The target was a protein with a GntR-type helix-turn-helix domain. The site was mostly helical and notably acidic, including Glu15, Glu63, Glu86, Glu93 and Glu94. 

Target: MKILISNTSNLAIYEQIIRQIKDAVIAKEIQEGEPLPSIRSLAKDLQISVITTKRAYEELEKEGLIYSVAGKGFYVAKQNTNMLKEKKIQILEEELGKLALEWKRAGLTKEDMTDYIEVLFEEL

Starting nanobody: QVQLVESGGGVVQAGGSLRLSCAASGSTKSIVTSAWYRQAPGNVRRLVAAISSSGRRINYEDSVRGRFTISRDNAENTVSLQMNSLKPEDTAIYYCNVRYLNAETVDFENSWGQGTQVTVSS

Backbone model:
Amino acid sequence: MKILISNTSNLAIYEQIIRQIKDAVIAKEIQEGEPLPSIRSLAKDLQISVITTKRAYEELEKEGLIYSVAGKGFYVAKQNTNMLKEKKIQILEEELGKLALEWKRAGLTKEDMTDYIEVLFEEL
Amino acid sequence: QVQLVESGGGVVQAGGSLRLSCAASGSTKSIVTSAWYRQAPGNVRRLVAAISSSGRRINYEDSVRGRFTISRDNAENTVSLQMNSLKPEDTAIYYCNVRYLNAETVDFENSWGQGTQVTVSS
Repeated sequence: MKILISNTSNLAIYEQIIRQIKDAVIAKEIQEGEPLPSIRSLAKDLQISVITTKRAYEELEKEGLIYSVAGKGFYVAKQNTNMLKEKKIQILEEELGKLALEWKRAGLTKEDMTDYIEVLFEEL
Repeated sequence: QVQLVESGGGVVQAGGSLRLSCAASGSTKSIVTSAWYRQAPGNVRRLVAAISSSGRRINYEDSVRGRFTISRDNAENTVSLQMNSLKPEDTAIYYCNVRYLNAETVDFENSWGQGTQVTVSS
């Protein structure tokens, strides 16, 4: 798993870390029981604060994607199908937000988007 | 910003029923998904049920399907979890969760309740 931080992203750094770890779990790039890098090691590798990295891991743990083991670090938690489905929807929400912002910046309307959606889903 | 207040937890005998309720306040029209999670001691927090704001998409953990029903009341801005045929394995802290749009950042965020304890005795 490789994490890349973008200064041009709308997401805060800790949110970029969360998103990329979620993507990796959903894509099965990292699997149940696999260790994540330690908070300090990841912070060093990304050249960011330990506090930022810790915040990302705490949010992932709160969502049930990872768990901590005292003295050992963090690990990918077992994922059920229903949980992965909801996490995938969250990724799609973020992509939709980015698209909607660019859509609006291009001067296009909600009604324009609805027209595109009708055509798209007729062909799917 | 969405604030959540849970209620309805308690102690119940196996085979019994409880109804959890979660009242949302603040930017409630920005909510896209409401959910219940649960966390047993020594375990991660896991999804129990989710419902979209329209009610058209409903998702249940396999172990609760047929026993639990998630529902929402748009007029009251509440989401409820009817829990029937309760088992000791259902013992956990139950958390209300919503996914909502933060219009300032154009970003979707989670909000969590404080949790309500459900204990099912045998």

Numbering runs sequentially along each chain, with no antibody scheme. All structures and binding effects here came from computation rather than measurement.

At the start, the nanobody's CDR2 met target Asn82, Glu86 and Ile89, while CDR3 lay by target Glu15, Glu63, Glu93 and Glu94. The framework also took part, with Val44 against target Tyr67 and Trp112 against target Lys62. Each variant was built on the running best and compared with it.

The first variant modeled was R99G with D107Y, both in CDR3, and it appeared to impair binding. Binder Arg99 had formed salt bridges with target Glu93 and Glu94, whereas binder Asp107 had sat near the like charge of target Glu15. No reliable pose emerged, but losing the arginine side chain may have outweighed any relief from repulsion.

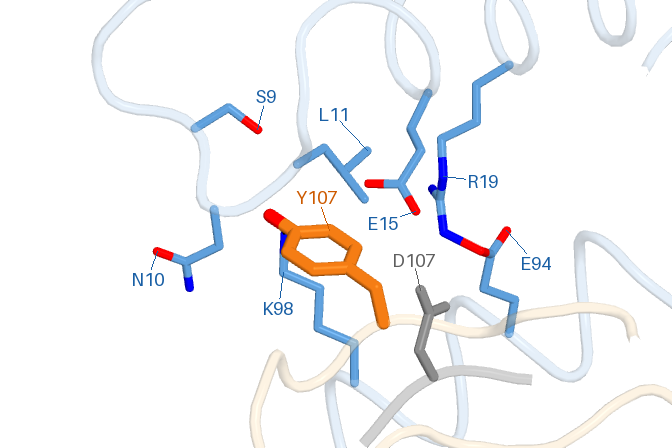
D107Y near target Leu11, Glu15 and Glu94, with the old side chain gray, the new one orange and target residues blue. In every panel, a dashed line is a polar contact in that particular model; a bond that most other predictions lack is treated as absent in the text.

Once V32A and F108Y were made, the predicted interaction was badly undermined. Val32 in CDR1 had only grazed target Glu93, and Phe108 in CDR3 had rested against it. The added hydroxyl might have fitted poorly there, though the variant could not be placed well enough to tell.

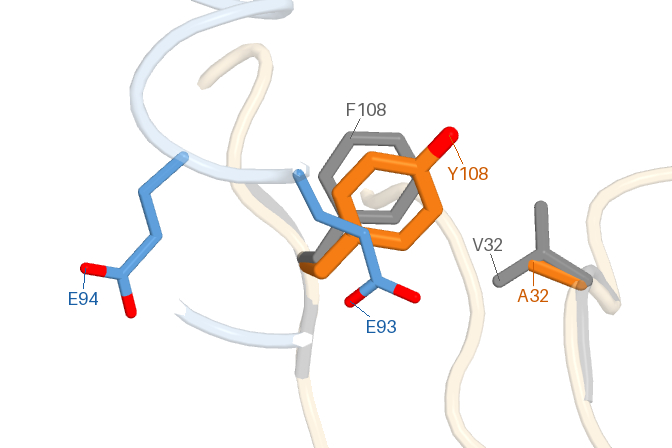
V32A and F108Y overlaid on the earlier pose, beside target Glu93 and Glu94.

For R99I with V106I, the predicted effect on binding was strongly unfavorable. Isoleucine could not replace binder Arg99's salt bridges to target Glu93 and Glu94, while Val106 in CDR3 had merely brushed target Gly97 and Leu101. That made position 99 the likelier culprit, with no dependable structure to confirm it.

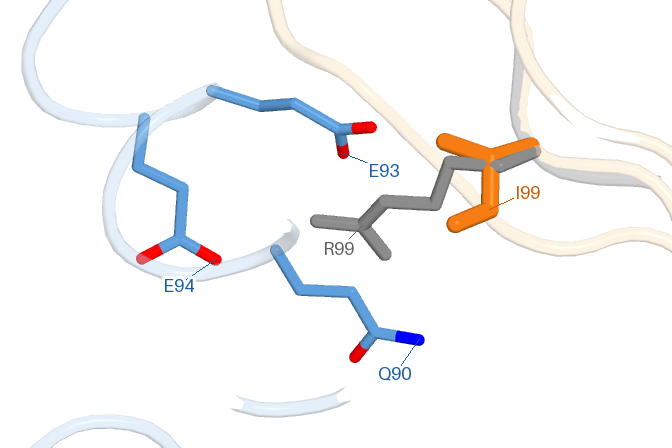
R99I overlaid on the earlier pose, with target Gln90, Glu93 and Glu94.

Next modeled was R99W with D107K, which appeared to enhance binding. Binder Trp99 gave up the salt bridges but lay against target Gln90 and Glu94 and hydrogen-bonded to Glu93, without putting a positive charge near target Lys22. Binder Lys107 turned the repulsion with target Glu15 into a salt bridge, and binder Phe108 gained contact with target Glu94. Either the broad ring or the charge reversal could have helped, and both were carried forward in the running best.

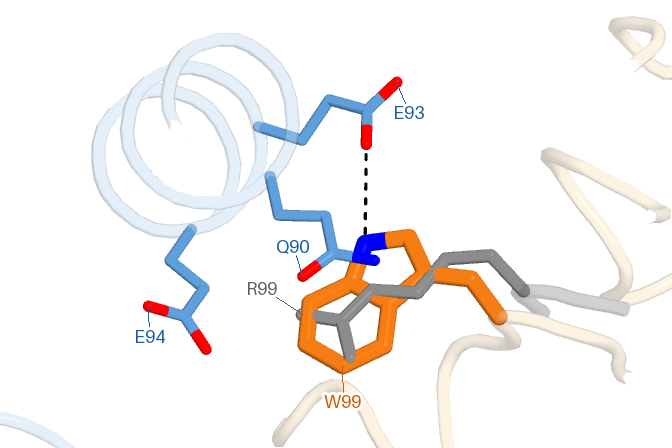
R99W beside target Gln90, Glu93 and Glu94.

With V32A and E109Y added, the modeled interaction was strengthened. Glu109 in CDR3 had held no steady contact in the running best, whereas Tyr109 hydrogen-bonded to target Glu15. Binder Ala32 grazed target Glu93 just as valine had. Trading an acid for a hydrogen-bond donor near a glutamate seemed the likelier benefit, though it was not isolated. Both mutations joined the running best.

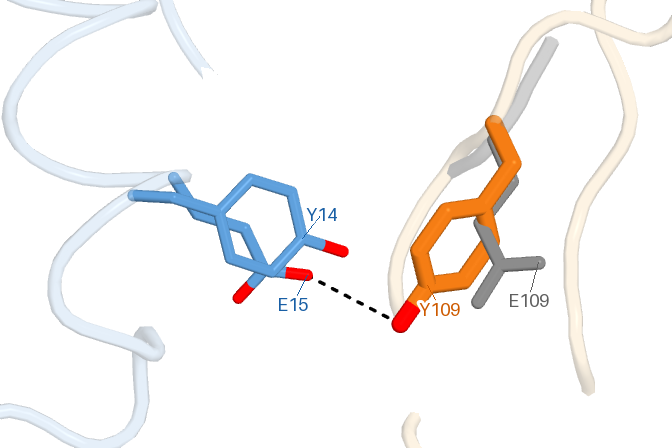
E109Y beside target Tyr14 and Glu15.

The prediction for R57K with W99F was very unfavorable. Arg57 in CDR2 had paired with target Glu86 and leaned on target Ile89. Lysine kept the charge with less reach, and phenylalanine lacked the ring NH that let binder Trp99 bond to target Glu93. Either might have mattered, as the new complex could not be modeled with confidence.

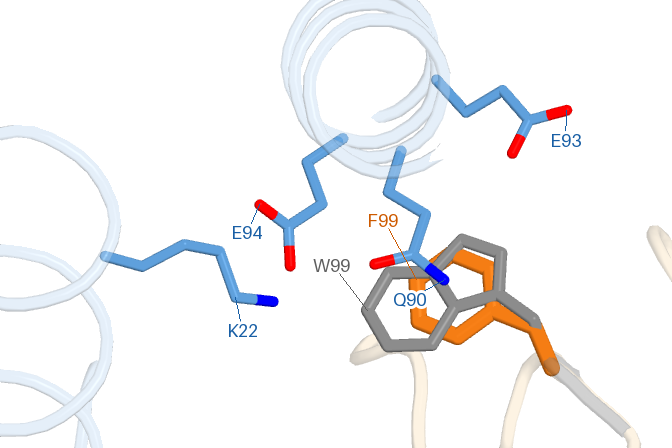
W99F overlaid on the earlier pose, among target Lys22, Gln90, Glu93 and Glu94.

In the following model, R57K came with F108P, and the pair appeared to impair binding severely. No trustworthy pose was found. Besides altering the binder's partner for target Glu86, the variant removed the ring lying on target Glu93 and Glu94, and proline may have distorted the CDR3 backbone.

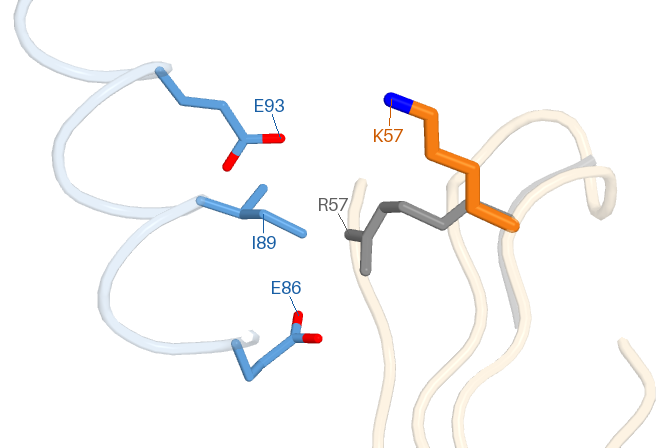
R57K overlaid on the earlier pose, near target Glu86, Ile89 and Glu93.

Once R57L and K107R were made, the computed interaction was greatly weakened. Binder Leu57 lost arginine's hold on target Glu86 and Ile89. Binder Lys107 had bonded to target Glu15 and the Asn10 backbone, but Arg107 paired with target Glu94 instead, still touching Leu11. Binder Leu47 and Trp99 also lost contact with target Asn82 and Glu94, respectively. A new contact between framework Arg45 and target Lys62 apparently did not compensate.

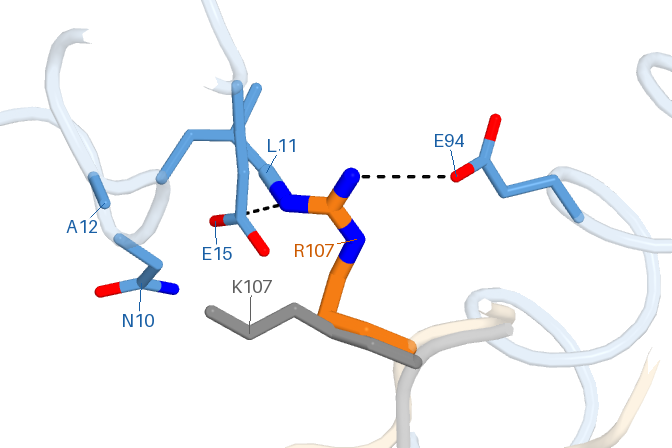
K107R among target Asn10, Leu11, Glu15 and Glu94.

For V106A with F108I, the expected effect on binding was heavily unfavorable. The local contacts did not explain it: binder Ala106 kept target Leu101 and added Gly97 and Lys98, while binder Ile108 stayed on target Glu93 and Glu94 and bonded to the latter through its own backbone. The cost may have fallen on their neighbors, since binder Trp99 lost its bond to target Glu93 and its contact with Glu94, and binder Lys107 let go of target Asn10.

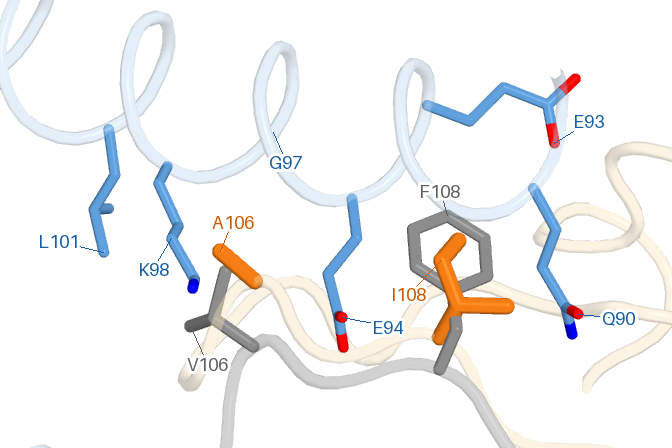
V106A and F108I along target Glu93, Glu94, Gly97, Lys98 and Leu101.

What was modeled next was T33H with A50K, and it appeared to harm binding greatly. Thr33 in CDR1 had scarcely reached target Glu86 and Glu93, while Ala50 in CDR2 sat directly against Glu86. A lysine facing a glutamate sounds attractive, but there may have been no room for the larger side chains. The binding geometry remained uncertain.

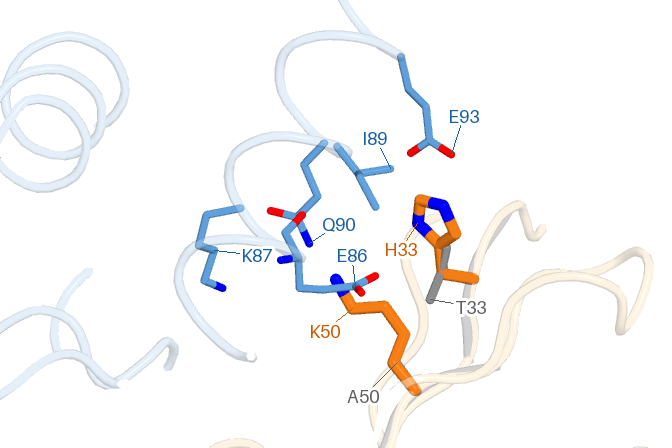
T33H and A50K overlaid on the earlier pose, facing target Glu86, Gln90 and Glu93.

After K107R and F108W were introduced, the predicted interaction stayed about as it was in the running best, so neither was kept. Binder Arg107 reproduced lysine's contacts with target Asn10, Leu11 and Glu15, and binder Trp108 covered target Glu93 and Glu94 as phenylalanine had. Charge and aromatic character were conserved, which probably sufficed. This also cast suspicion on R57L in its earlier pairing with K107R.

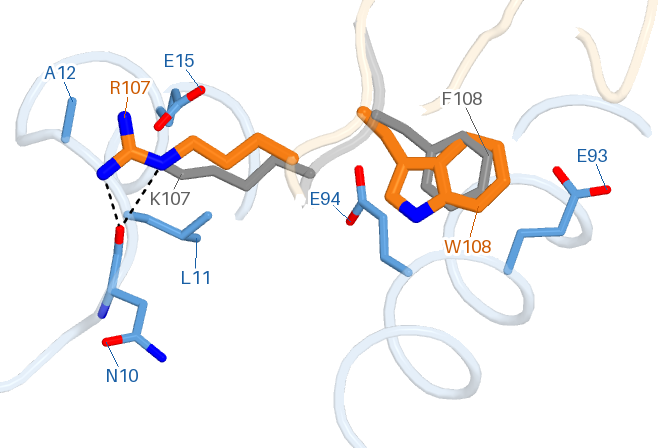
K107R and F108W with target Asn10, Leu11, Glu15, Glu93 and Glu94.

The computed effect of A50V with R57E was sharply unfavorable, and no convincing pose came out. Binder Ala50 and Arg57 had both met target Glu86. Glutamate would be expected to turn that salt bridge into repulsion, and the branched valine may have crowded the same spot.

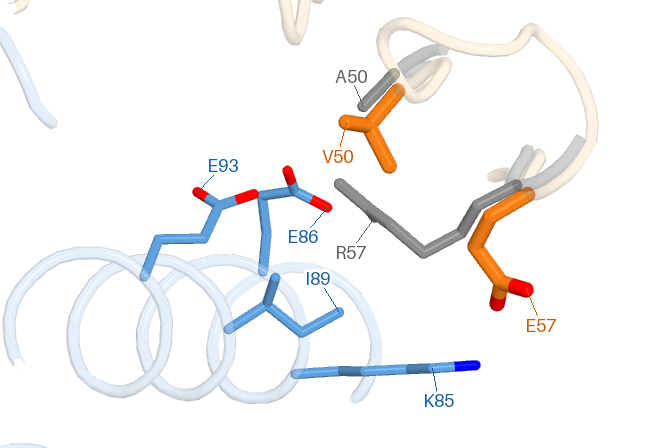
A50V and R57E overlaid on the earlier pose, near target Lys85, Glu86 and Ile89.

Modeled together, A50N and W99T appeared to make binding much weaker. Asparagine put a larger, polar group where alanine had touched target Glu86, and threonine was probably too short to span target Gln90, Glu93 and Glu94 as tryptophan had. The nanobody's placement was too uncertain to check either idea.

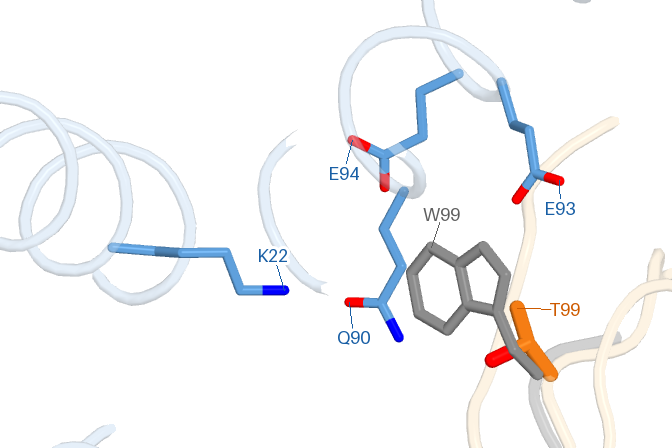
W99T overlaid on the earlier pose, with target Gln90, Glu93 and Glu94.

Once Y109F and N110E were made in CDR3, the predicted interaction was seriously undermined. Without the hydroxyl, binder Phe109 lost the bond to target Glu15 and found no lasting partner. Binder Asn110 had hydrogen-bonded to target Glu63, whereas Glu110 set a like charge beside it, and framework Trp112 lost contact with that residue too. A new salt bridge from Glu110 to target Lys87 was apparently not enough.

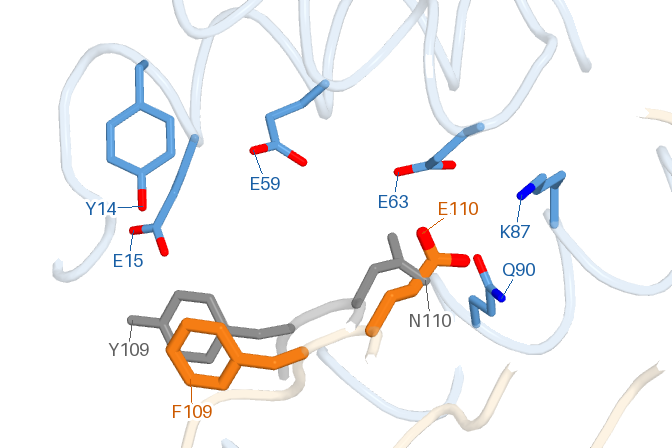
Y109F and N110E among target Glu15, Glu63 and Lys87.

For A50L with F108Y, the predicted effect was again highly unfavorable, leaving no credible pose. Leucine may have been too bulky for alanine's place against target Glu86. Tyrosine had now featured in two poor results at binder position 108, over target Glu93 and Glu94. Since tryptophan had been tolerated there, the hydroxyl was a likelier problem than bulk, if that mutation contributed at all.

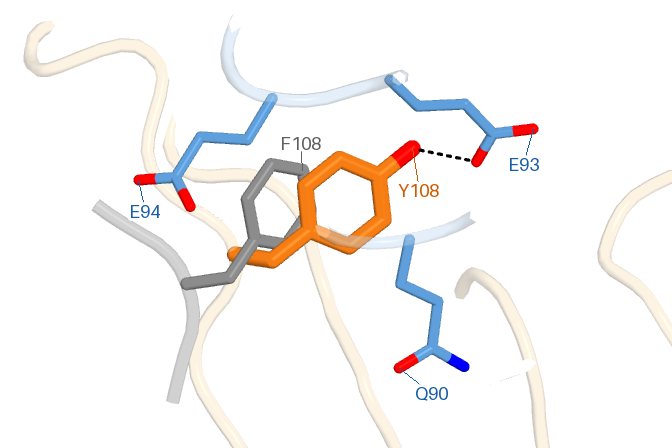
F108Y beside target Gln90, Glu93 and Glu94.

When N59A was modeled with W99A, binding appeared to suffer greatly. Asn59 in CDR2 had hydrogen-bonded to target Glu86 and the backbone of target Asn82, while binder Trp99 had engaged target Gln90, Glu93 and Glu94. The alanines presumably stripped contacts from both patches, although the resulting arrangement was unresolved.

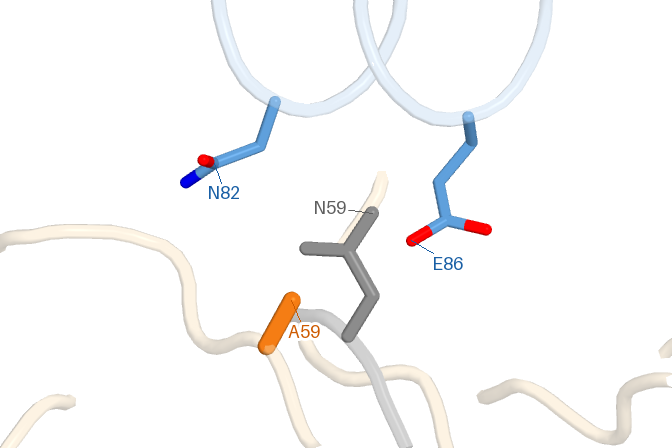
N59A beside target Asn82 and Glu86.

The best design overall carried V32A, R99W, D107K and E109Y. It was predicted to bind far better than the starting nanobody, with moderate confidence in its modeled interface.

Final nanobody: QVQLVESGGGVVQAGGSLRLSCAASGSTKSIATSAWYRQAPGNVRRLVAAISSSGRRINYEDSVRGRFTISRDNAENTVSLQMNSLKPEDTAIYYCNVWYLNAETVKFYNSWGQGTQVTVSS

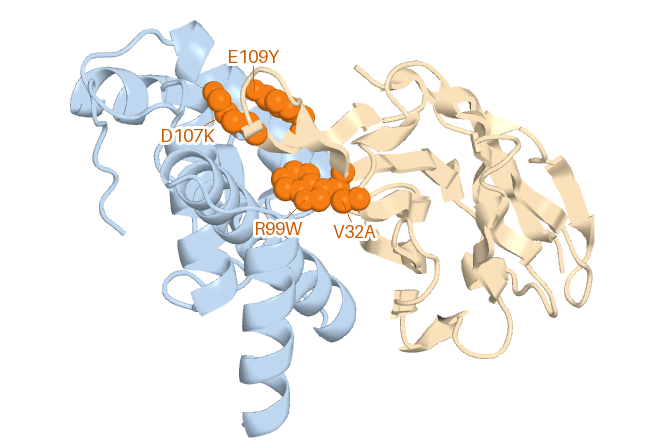
The whole final complex, with the target pale blue, the binder pale orange and the side chains changed by V32A, R99W, D107K and E109Y as orange spheres.

Because the mutations came in pairs, preferences at single positions remain inferences. In CDR3, the predictions favored meeting the target's acids with cations, hydrogen-bond donors and broad rings. That meant lysine or arginine at 107 and tyrosine at 109 for target Glu15, and asparagine at 110 for target Glu63. Along target Glu93 and Glu94, it meant tryptophan at 99 and phenylalanine or tryptophan at 108.

In CDR2, they favored keeping the small Ala50, the charged Arg57 and the hydrogen-bonding Asn59 around target Glu86. Framework Tyr37, Val44, Arg46, Leu47 and Trp112 also supported the final interface but were never varied. The things to avoid, as far as the predictions went, were acidic side chains facing target Glu15, Glu63 or Glu86, extra bulk at binder position 50, smaller replacements for Trp99, and loss of the ring at 108 or the hydroxyl at 109.